# An antibody Fv against an enterobacterial STAS domain

The binder covered a surface of helices and adjoining loops on a STAS domain protein from Enterobacteriaceae. The helices presented alanines, leucines and aromatic rings, while the loops supplied several polar and charged groups. All structures and binding effects described here were computed, not measured.

Target sequence: MTPQLTWTREADTLVLAGELDQDVLAPLWDARVEAMNGVTRIDLSQISRVDTGGLALLAHLVNQAKKQGNAVSLSGVNDKVYALAQLYNLPEDVLPRM

Starting Fv: VH: EVQLVESGGGLVQPGGSLRLSCAASGFLFEFAQMHWVRQAPGKGLEWVARIFVYFGNTRYADSVKGRFTISADTSKNTAYLQMNSLRAEDTAVYYCARSDGFDSDYGLFLGYWGQGTLVTVSS VL: DIQMTQSPSSLSASVGDRVTITCRASQDLYKFDRYLLAWYQQKPGKAPKLLIYWADSLQSGVPSRFSGSGSGTDFTLTISSLQPEDFATYYCQQSYDGPWTFGQGTKVEIK

Predicted complex (target, then binder):
């Protein structure tokens, strides 16, 4: 099977597609500096599944960008992923605006 | 390839302390949830503790709360179990395991296990 | 805490037999569109090995003679045609909420 996580760049948005789980994270993790350059939004609308490892990676990326003076937020977050993110007390600036 | 290798087991007197290590490789350790599960000789499996490495969230079985501490060191890709105030009933093979699942508290399952390390608590 | 009760505690069977092991939880294990229960196999001196997750999902590399079923509080592990390598102890584990408790185990022995 091909890798189940892919990403593309649309202007300032990093668009993720596939599954965001701990067993497929390594390619994005390895490419994170290049992938996140100039990003202000990570769009999850094409992600079919997020596990806790995927959520931790997202939290890391947003937090590292924040430490570097960049604001990054999530979009395309479904109700199950939103509930999971709140369970782990992710920073409010990671969650989508109401 | 996921690998988990426990170490640190041995013989210890009641009231003593011991620290177990679980060296991990083949996955992004800092984003994993790591568990300890024990098995007393001739007995079944008993879940002991879990850490969600990135966030630091821990959970413990009632039988070990206040005596055992699970921790992780991401610079060494290693989880630890610090066991204090040991009792005879803590005698067991201790396994470390990595969980998978949708939610850290819901639907997790232990897909990867180490070989185990024996802890014997005897006067 | 969720209590997990397995039956039988042991059984004797011959190669080729159909074997059924049951596991009962003290509460419903349904959440996130799944029943949150796992089955493990353990051979003497070895670590447990995951067979089934989410009640009926077969772990990669596990032979298709193993299957899981059940709903609510009652779950079943079935071995459709017992092989020599299947003589082991089997454990269920609820994965609904911590502490993630195991059943007491079922030992499957050669007749």
């Amino acid at each position: 099977m091909t890798p189940q996580l892919t990403w593309t760049r649309e202007a300032d948005t990093l668009v993720l597609a596939g599954e965001l789980d701990q067993d497929v994270l390594a390619p994005l993790w390895d490419a994170r500096v290049e992938a996140m350059n100039g990003v202000t939004r990570i769009d999850l609308s094409q992600i079919s599944r997020v596990d806790t490892g995927g959520l931790a990676l997202l939290a890391h990326l947003v937090n590292q960008a924040k430490k570097q003076g960049n604001a990054v937020s999530l979009s395309g977050v479904n109700d199950k992923v939103y509930a999971l993110a709140q369970l782990y007390n992710l920073p409010e600036d990671v969650l989508p605006r109401m | 390839e996921v690998q988990l290798v426990e170490s640190g087991g041995g013989l210890v007197q009641p009231g003593g302390s011991l620290r177990l290590s679980c060296a991990a490789s083949g996955f992004l350790f800092e984003f994993a949830q790591m568990h300890w599960v024990r098995q007393a000789p001739g007995k079944g499996l008993e879940w002991v503790a879990r850490i969600f490495v990135y966030f630091g969230n821990t959970r413990y079985a009632d039988s070990v709360k206040g005596r055992f501490t699970i921790s992780a060191d991401t610079s060494k890709n290693t989880a630890y179990l610090q066991m204090n105030s040991l009792r005879a009933e803590d005698t067991a093979v201790y396994y470390c395991a990595r969980s998978d699942g949708f939610d850290s508290d819901y639907g997790l399952f232990l897909g990867y296990w180490g070989q185990g390390t024996l802890v014997t608590v005897s006067s | 805490d969720i209590q997990m009760t397995q039956s039988p505690s042991s059984l004797s069977a011959s190669v080729g037999d159909r074997v059924t092991i049951t596991c009962r939880a003290s509460q419903d294990l349904y959440k996130f569109d799944r029943y949150l229960l796992a089955w493990y196999q353990q051979k003497p001196g070895k670590a447990p090995k995951l067979l089934i997750y989410w009640a009926d999902s077969l772990q990669s590399g596990v032979p298709s003679r193993f299957s899981g079923s059940g709903s609510g509080t009652d779950f079943t592990l079935t071995i459709s045609s017992l092989q020599p390598e299947d003589f082991a102890t089997y454990y269920c584990q609820q994965s609904y909420d911590g502490p993630w408790t195991f059943g007491q185990g079922t030992k499957v022995e050669i007749k």

Binder residues carry H: or L: for the heavy or light chain, and target residues have no prefix. Numbering is sequential along each chain.

## Design 1: H:A32W/H:F52S/H:F55I/H:G101D

Two changes removed rings from CDR-H2: H:Phe52 had lain against Thr52, Ala56 and Tyr88, and H:Phe55 against Ala56, Ala59 and Leu90. H:Ala32 had only grazed Gln22, as H:Gly101 had Asp51 and Thr52.

The design ranked lower than the start, which remained the working design. It could not be placed reliably on the target, so lost aromatic packing was only a possible cause.

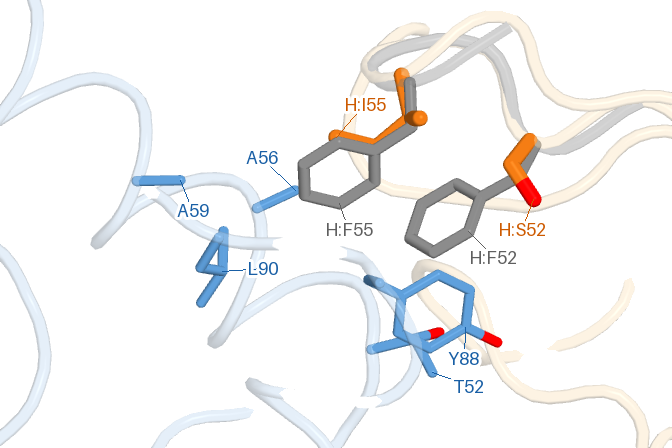
H:F55I/H:F52S overlaid on the earlier pose, with old side chains gray, new ones orange, and target Thr52, Ala56, Ala59, Tyr88 and Leu90 blue. Throughout, dashed lines are the polar contacts of just the one model drawn; some don't hold up in repeat predictions, and the text doesn't count them.

## Design 2: H:F55S/H:S104R/H:D105E/L:D33H

H:Phe55 was replaced along with three polar residues. H:Ser104 had hydrogen-bonded to Tyr88, H:Asp105 had brushed that tyrosine, and L:Asp33 had formed a salt bridge with Lys80.

Predicted affinity fell sharply. No dependable binding geometry emerged, and the loss could not be assigned to any one change.

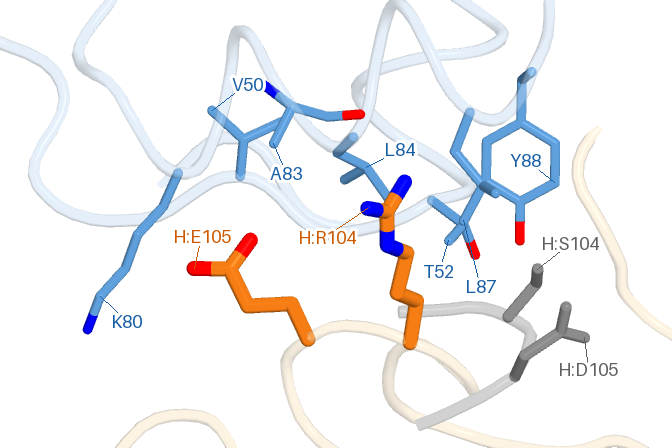
H:S104R/H:D105E overlaid on the earlier pose, near target Lys80, Leu84, Leu87 and Tyr88.

## Design 3: H:E30D/H:F55D/H:N57K/H:S104R

H:Glu30, which rested on Trp29, was shortened. Charged residues replaced H:Phe55 on its nonpolar patch, H:Asn57 at the edge of Tyr88, and H:Ser104, the hydrogen-bond partner of Tyr88.

This design came out far behind in the prediction, with its placement uncertain. Burying an unpaired charge is costly and may have contributed.

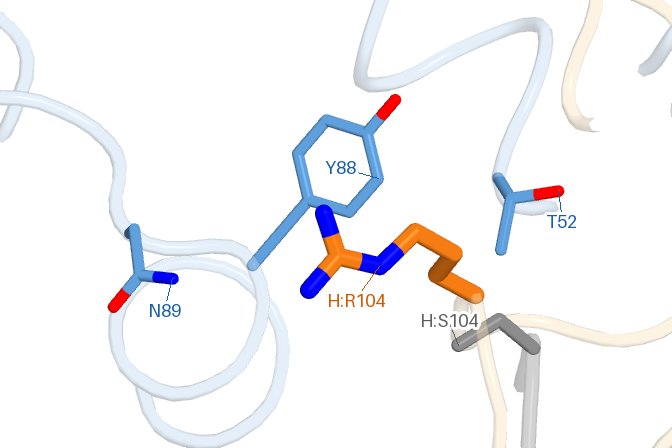
H:S104R with target Thr52, Tyr88 and Asn89.

## Design 4: L:D33N

L:Asp33, the partner of Lys80, became a neutral amide of similar size.

The predicted effect was negative. The asparagine kept no lasting contact with the target, suggesting that the interaction had depended on charge.

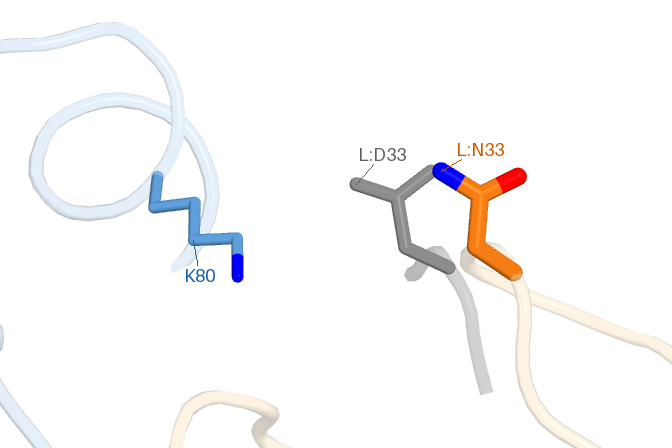
L:D33N with target Lys80.

## Design 5: H:R98P

Proline replaced H:Arg98, which had leaned on Gln22 and paired with Asp23 from the base of CDR-H3.

Predicted affinity fell. Proline made no persistent contact, and neighboring H:Ser99 and H:Asp100 lost their hydrogen bonds to Gln22. Contacts gained by the other heavy-chain loops apparently did not make up for this polar network.

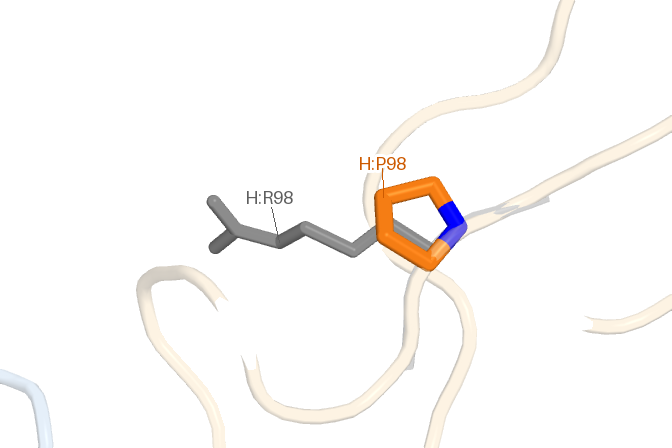
H:R98P, with the old binder overlaid on the new pose and no target residue close enough to draw.

## Design 6: H:Y54L/H:F55Y/H:N57F/H:S104G

In CDR-H2, H:Tyr54 had covered Ala56 and His60, H:Phe55 the adjacent nonpolar patch, and H:Asn57 a little of Tyr88. The change at H:Ser104 removed another contact with Tyr88.

The design ranked far lower. Its position on the target was unresolved, leaving no contacts to explain the result.

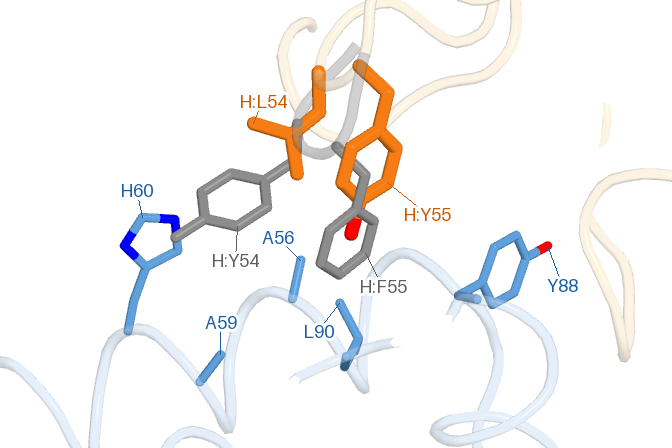
H:Y54L/H:F55Y with target Ala56, Ala59, His60, Tyr88 and Leu90.

## Design 7: H:F55T

H:Phe55 alone was changed, exchanging its ring over Ala56, Ala59 and Leu90 for a small, polar side chain.

The predicted effect was strongly negative, and the complex could not be modelled reliably. Threonine probably could not cover the shallow hydrophobic surface that the ring had occupied. The starting Fv was still the working design.

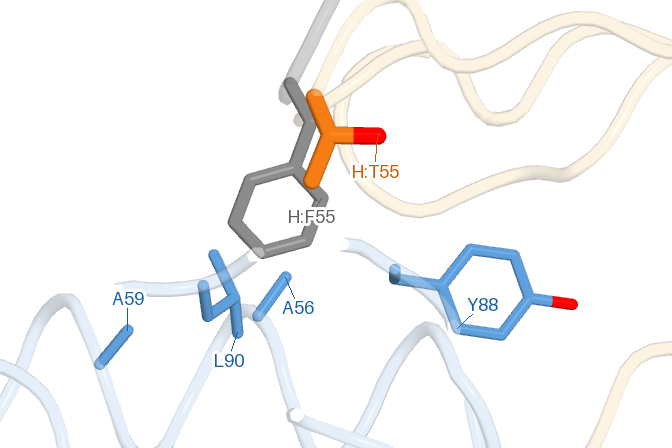
H:F55T with target Ala56, Ala59, Tyr88 and Leu90.

## Design 8: H:Y106Q

Glutamine replaced H:Tyr106, a CDR-H3 residue with no consistent target contact.

This version came out ahead in the prediction and became the working design. H:Gln106 lightly touched Leu87, H:Asn57 gained a hydrogen bond to the Tyr88 backbone, and H:Asp100 lost its bond to Gln22. The benefit may have been indirect, through an adjustment of the loops.

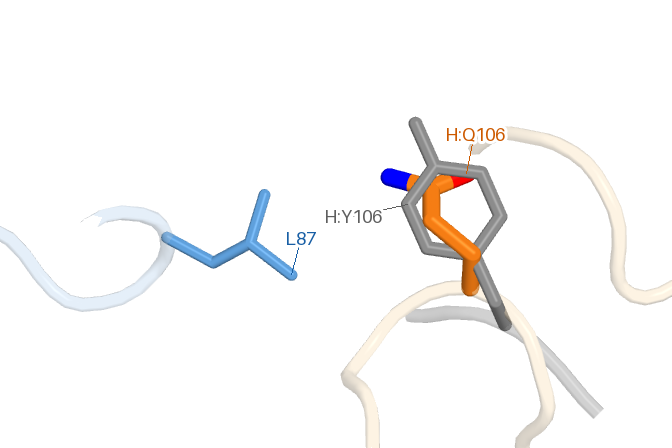
H:Y106Q with target Leu87.

## Design 9: H:G101L

H:Gly101, whose backbone now hydrogen-bonded to Arg49, became leucine.

The design ranked lower and was set aside. Leucine lost that bond and found no stable partner, although L:Phe32 gained contact with Leu87. A branched, purely nonpolar side chain may have suited these polar surroundings poorly.

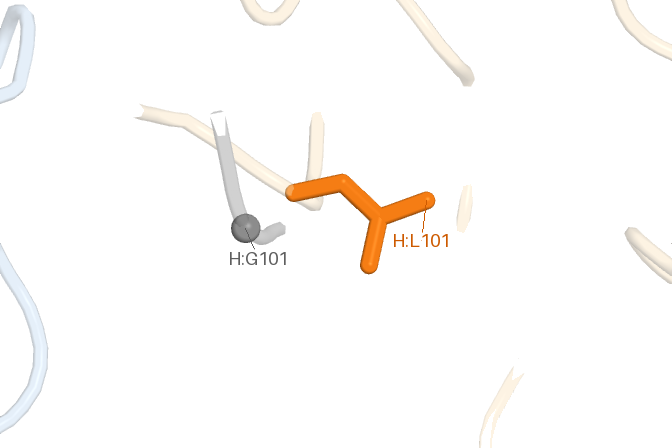
H:G101L, with no target residue close enough to draw.

## Design 10: H:D100K/L:F32Y

The charge was reversed at H:Asp100, which had skimmed Gln22. L:Phe32, without a regular target contact, received a hydroxyl.

Predicted affinity rose, and both changes were carried forward. H:Lys100 and L:Tyr32 made only glancing contacts, with Gln22 and Leu87 respectively, while H:Phe55 reached Val94. Lysine plausibly suited the acidic loop containing Asp21 and Asp23, but neither change was tested alone.

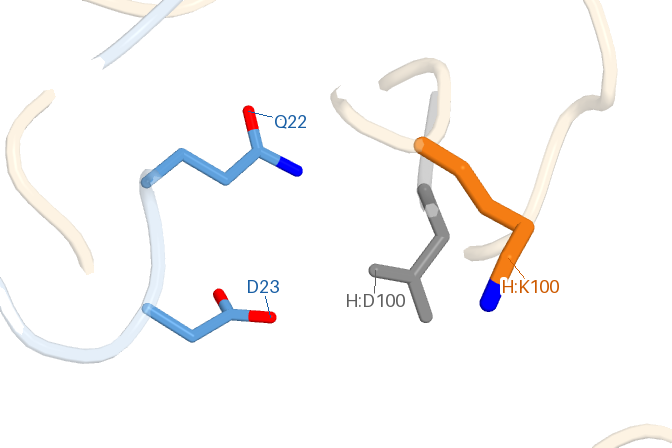
H:D100K with target Gln22 and Asp23.

## Design 11: H:F55Y

A hydroxyl was added to H:Phe55, then nestled against Ala56, Ala59, Leu90 and Val94.

Predicted affinity fell steeply. Of those partners, tyrosine kept only Leu90, and H:Gln33 also lost its hold on Tyr88. The site seemed unable to accommodate a polar tip on the ring.

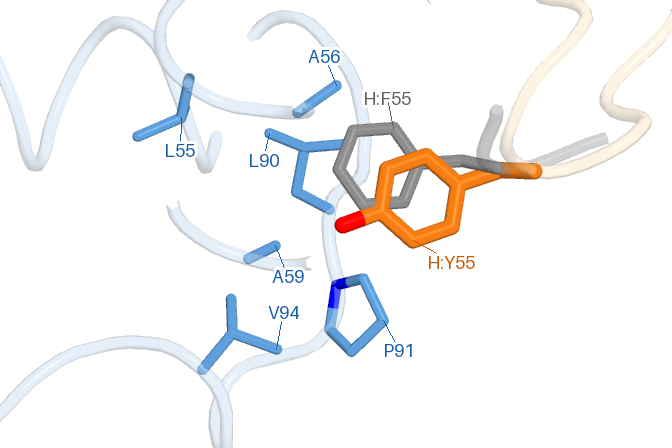
H:F55Y with target Ala56, Ala59, Leu90 and Val94.

## Design 12: H:Q33Y

Tyrosine replaced H:Gln33 of CDR-H1, which had lain against Tyr88 and hydrogen-bonded to it.

The result ranked far below the working design. The new ring met Thr52 and Tyr88 without that bond, and the binder shifted. H:Lys100 gained salt bridges, but H:Phe52 left Tyr88 and H:Phe55 left Ala59, suggesting that the added bulk had displaced useful packing.

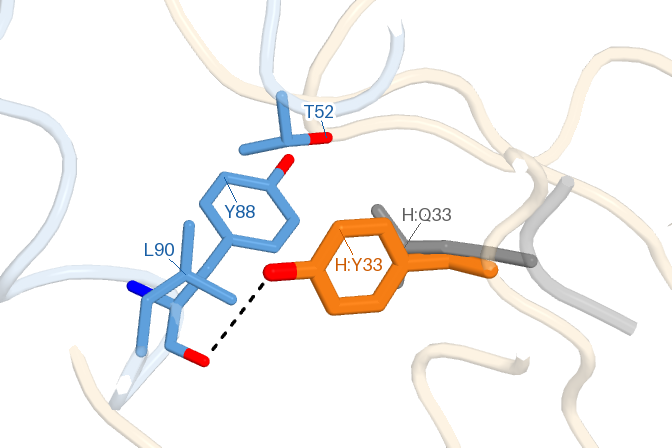
H:Q33Y with target Thr52, Tyr88 and Leu90.

## Design 13: H:K100S/H:G107F

H:Lys100, in slight contact with Gln22, became serine. H:Gly107, which had no steady partner on the target, became phenylalanine.

The pair came out far behind in the prediction. Contacts at both positions were essentially unchanged, though H:Phe55 lost Val94. The contacts did little to explain so large a drop.

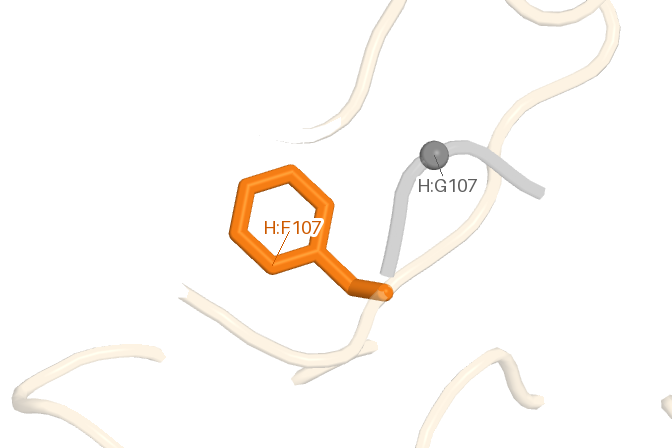
H:G107F, with the old binder overlaid on the new pose and no target residue within drawing range.

## Design 14: H:F31V/H:N57M/H:S99L/H:G101Q

H:Phe31 had spanned Trp29, Gly53, Ala56, Leu57 and His60. H:Asn57 had bonded to the Tyr88 backbone, and the H:Ser99 backbone to Gln22. H:Gly101 had sat loosely among Gln22, Arg49, Asp51 and Thr52.

The predicted effect was positive, and all four changes entered the working design. H:Val31 retained Trp29, Gly53 and Ala56, H:Met57 lay against Tyr88, and H:Leu99 made only light contacts. H:Gln101 hydrogen-bonded to Thr52 and, through its backbone, to Arg49, while H:Lys100 paired with Asp23. The richer polar network may have outweighed the lost contacts, although no single change could be credited.

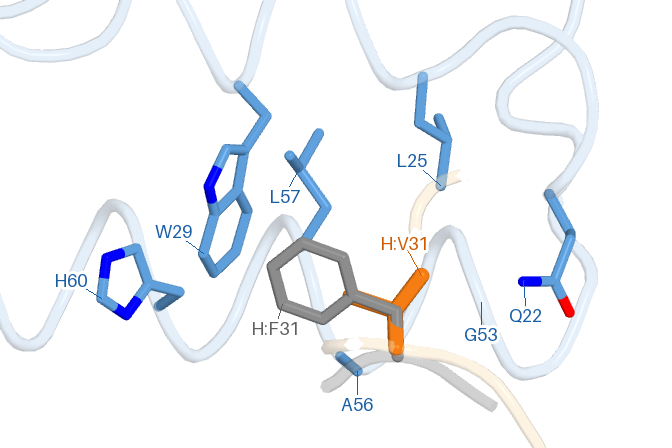
H:F31V with target Trp29, Gly53, Ala56, Leu57 and His60.

## Design 15: H:E30M/H:Q33E

H:Glu30, beside Trp29, became methionine, and H:Gln33, bonded to Tyr88, became glutamate.

Predicted affinity stayed about level, and neither change was kept. Methionine still met Trp29 and glutamate still bonded to Tyr88, so each appeared to fill its predecessor's role.

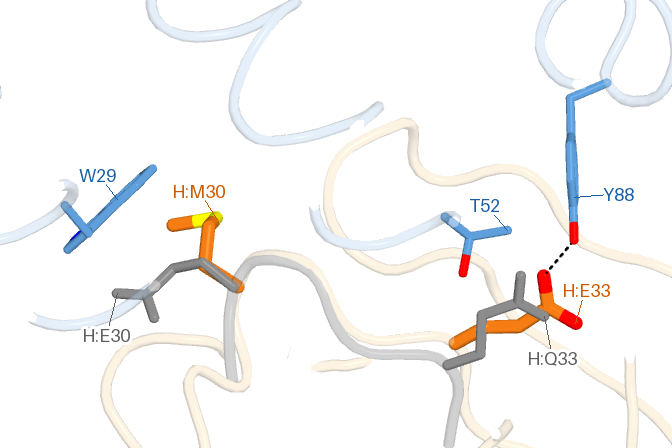
H:E30M/H:Q33E with target Trp29, Thr52 and Tyr88.

## Design 16: H:D103A

H:Asp103 of CDR-H3, in marginal contact with Val50 and Lys80, was trimmed to alanine.

The design ranked higher, and the change was kept. Alanine tucked against Val50, Val81 and Leu84 and formed a backbone-to-backbone hydrogen bond with Val50. H:Met57 reached Leu90, and H:Lys100 traded Asp23 for Asp51. Removing the carboxylate probably let the loop settle against this nonpolar patch.

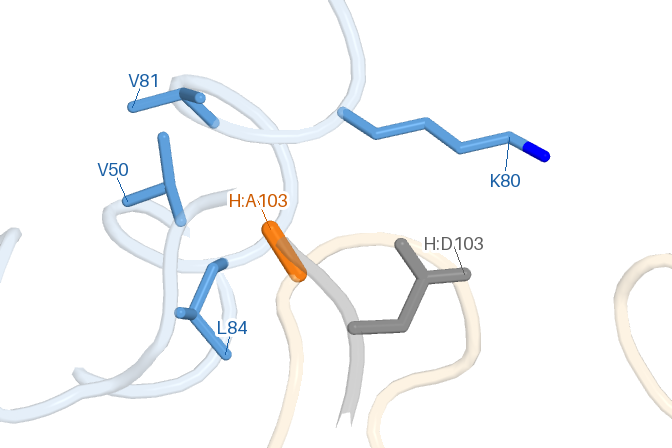
H:D103A, with the old binder overlaid on the new pose, beside target Val50, Lys80, Val81 and Leu84.

## The resulting Fv

Design 16 was the best overall, ranking far higher than the start with a confidently predicted interface. It carried H:F31V/H:N57M/H:S99L/H:D100K/H:G101Q/H:D103A/H:Y106Q/L:F32Y.

Final sequence: VH: EVQLVESGGGLVQPGGSLRLSCAASGFLFEVAQMHWVRQAPGKGLEWVARIFVYFGMTRYADSVKGRFTISADTSKNTAYLQMNSLRAEDTAVYYCARLKQFASDQGLFLGYWGQGTLVTVSS VL: DIQMTQSPSSLSASVGDRVTITCRASQDLYKYDRYLLAWYQQKPGKAPKLLIYWADSLQSGVPSRFSGSGSGTDFTLTISSLQPEDFATYYCQQSYDGPWTFGQGTKVEIK

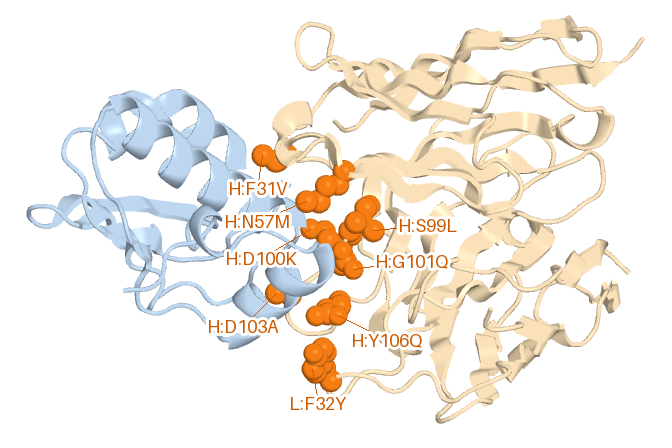
The whole final complex, with the target pale blue, the binder pale orange and side chains that differ from the start as orange spheres.

## What the target wants from a binder

The predictions most clearly favored phenylalanine at H:55, over Ala56, Ala59 and Leu90. They also favored a slender hydrogen-bonding residue at H:33 facing Tyr88, arginine at H:98 facing Asp23, and a small nonpolar residue at H:103 against Val50, Val81 and Leu84. Glutamine was preferred to tyrosine at H:106, and aspartate to asparagine at L:33 in the starting Fv.

Support was less direct for lysine at H:100 near the acidic loops, glutamine at H:101 beside Thr52 and methionine at H:57 on Tyr88, since each arrived with other changes. The rings of H:Phe52 and H:Tyr54 remained around Ala56 but were never tested alone.

The predictions disfavored threonine or even tyrosine at H:55, a bulky ring at H:33, proline at H:98, leucine at H:101 and a carboxylate at H:103. Losing the lysine at H:100 while adding a ring at H:107 was also strongly disfavored.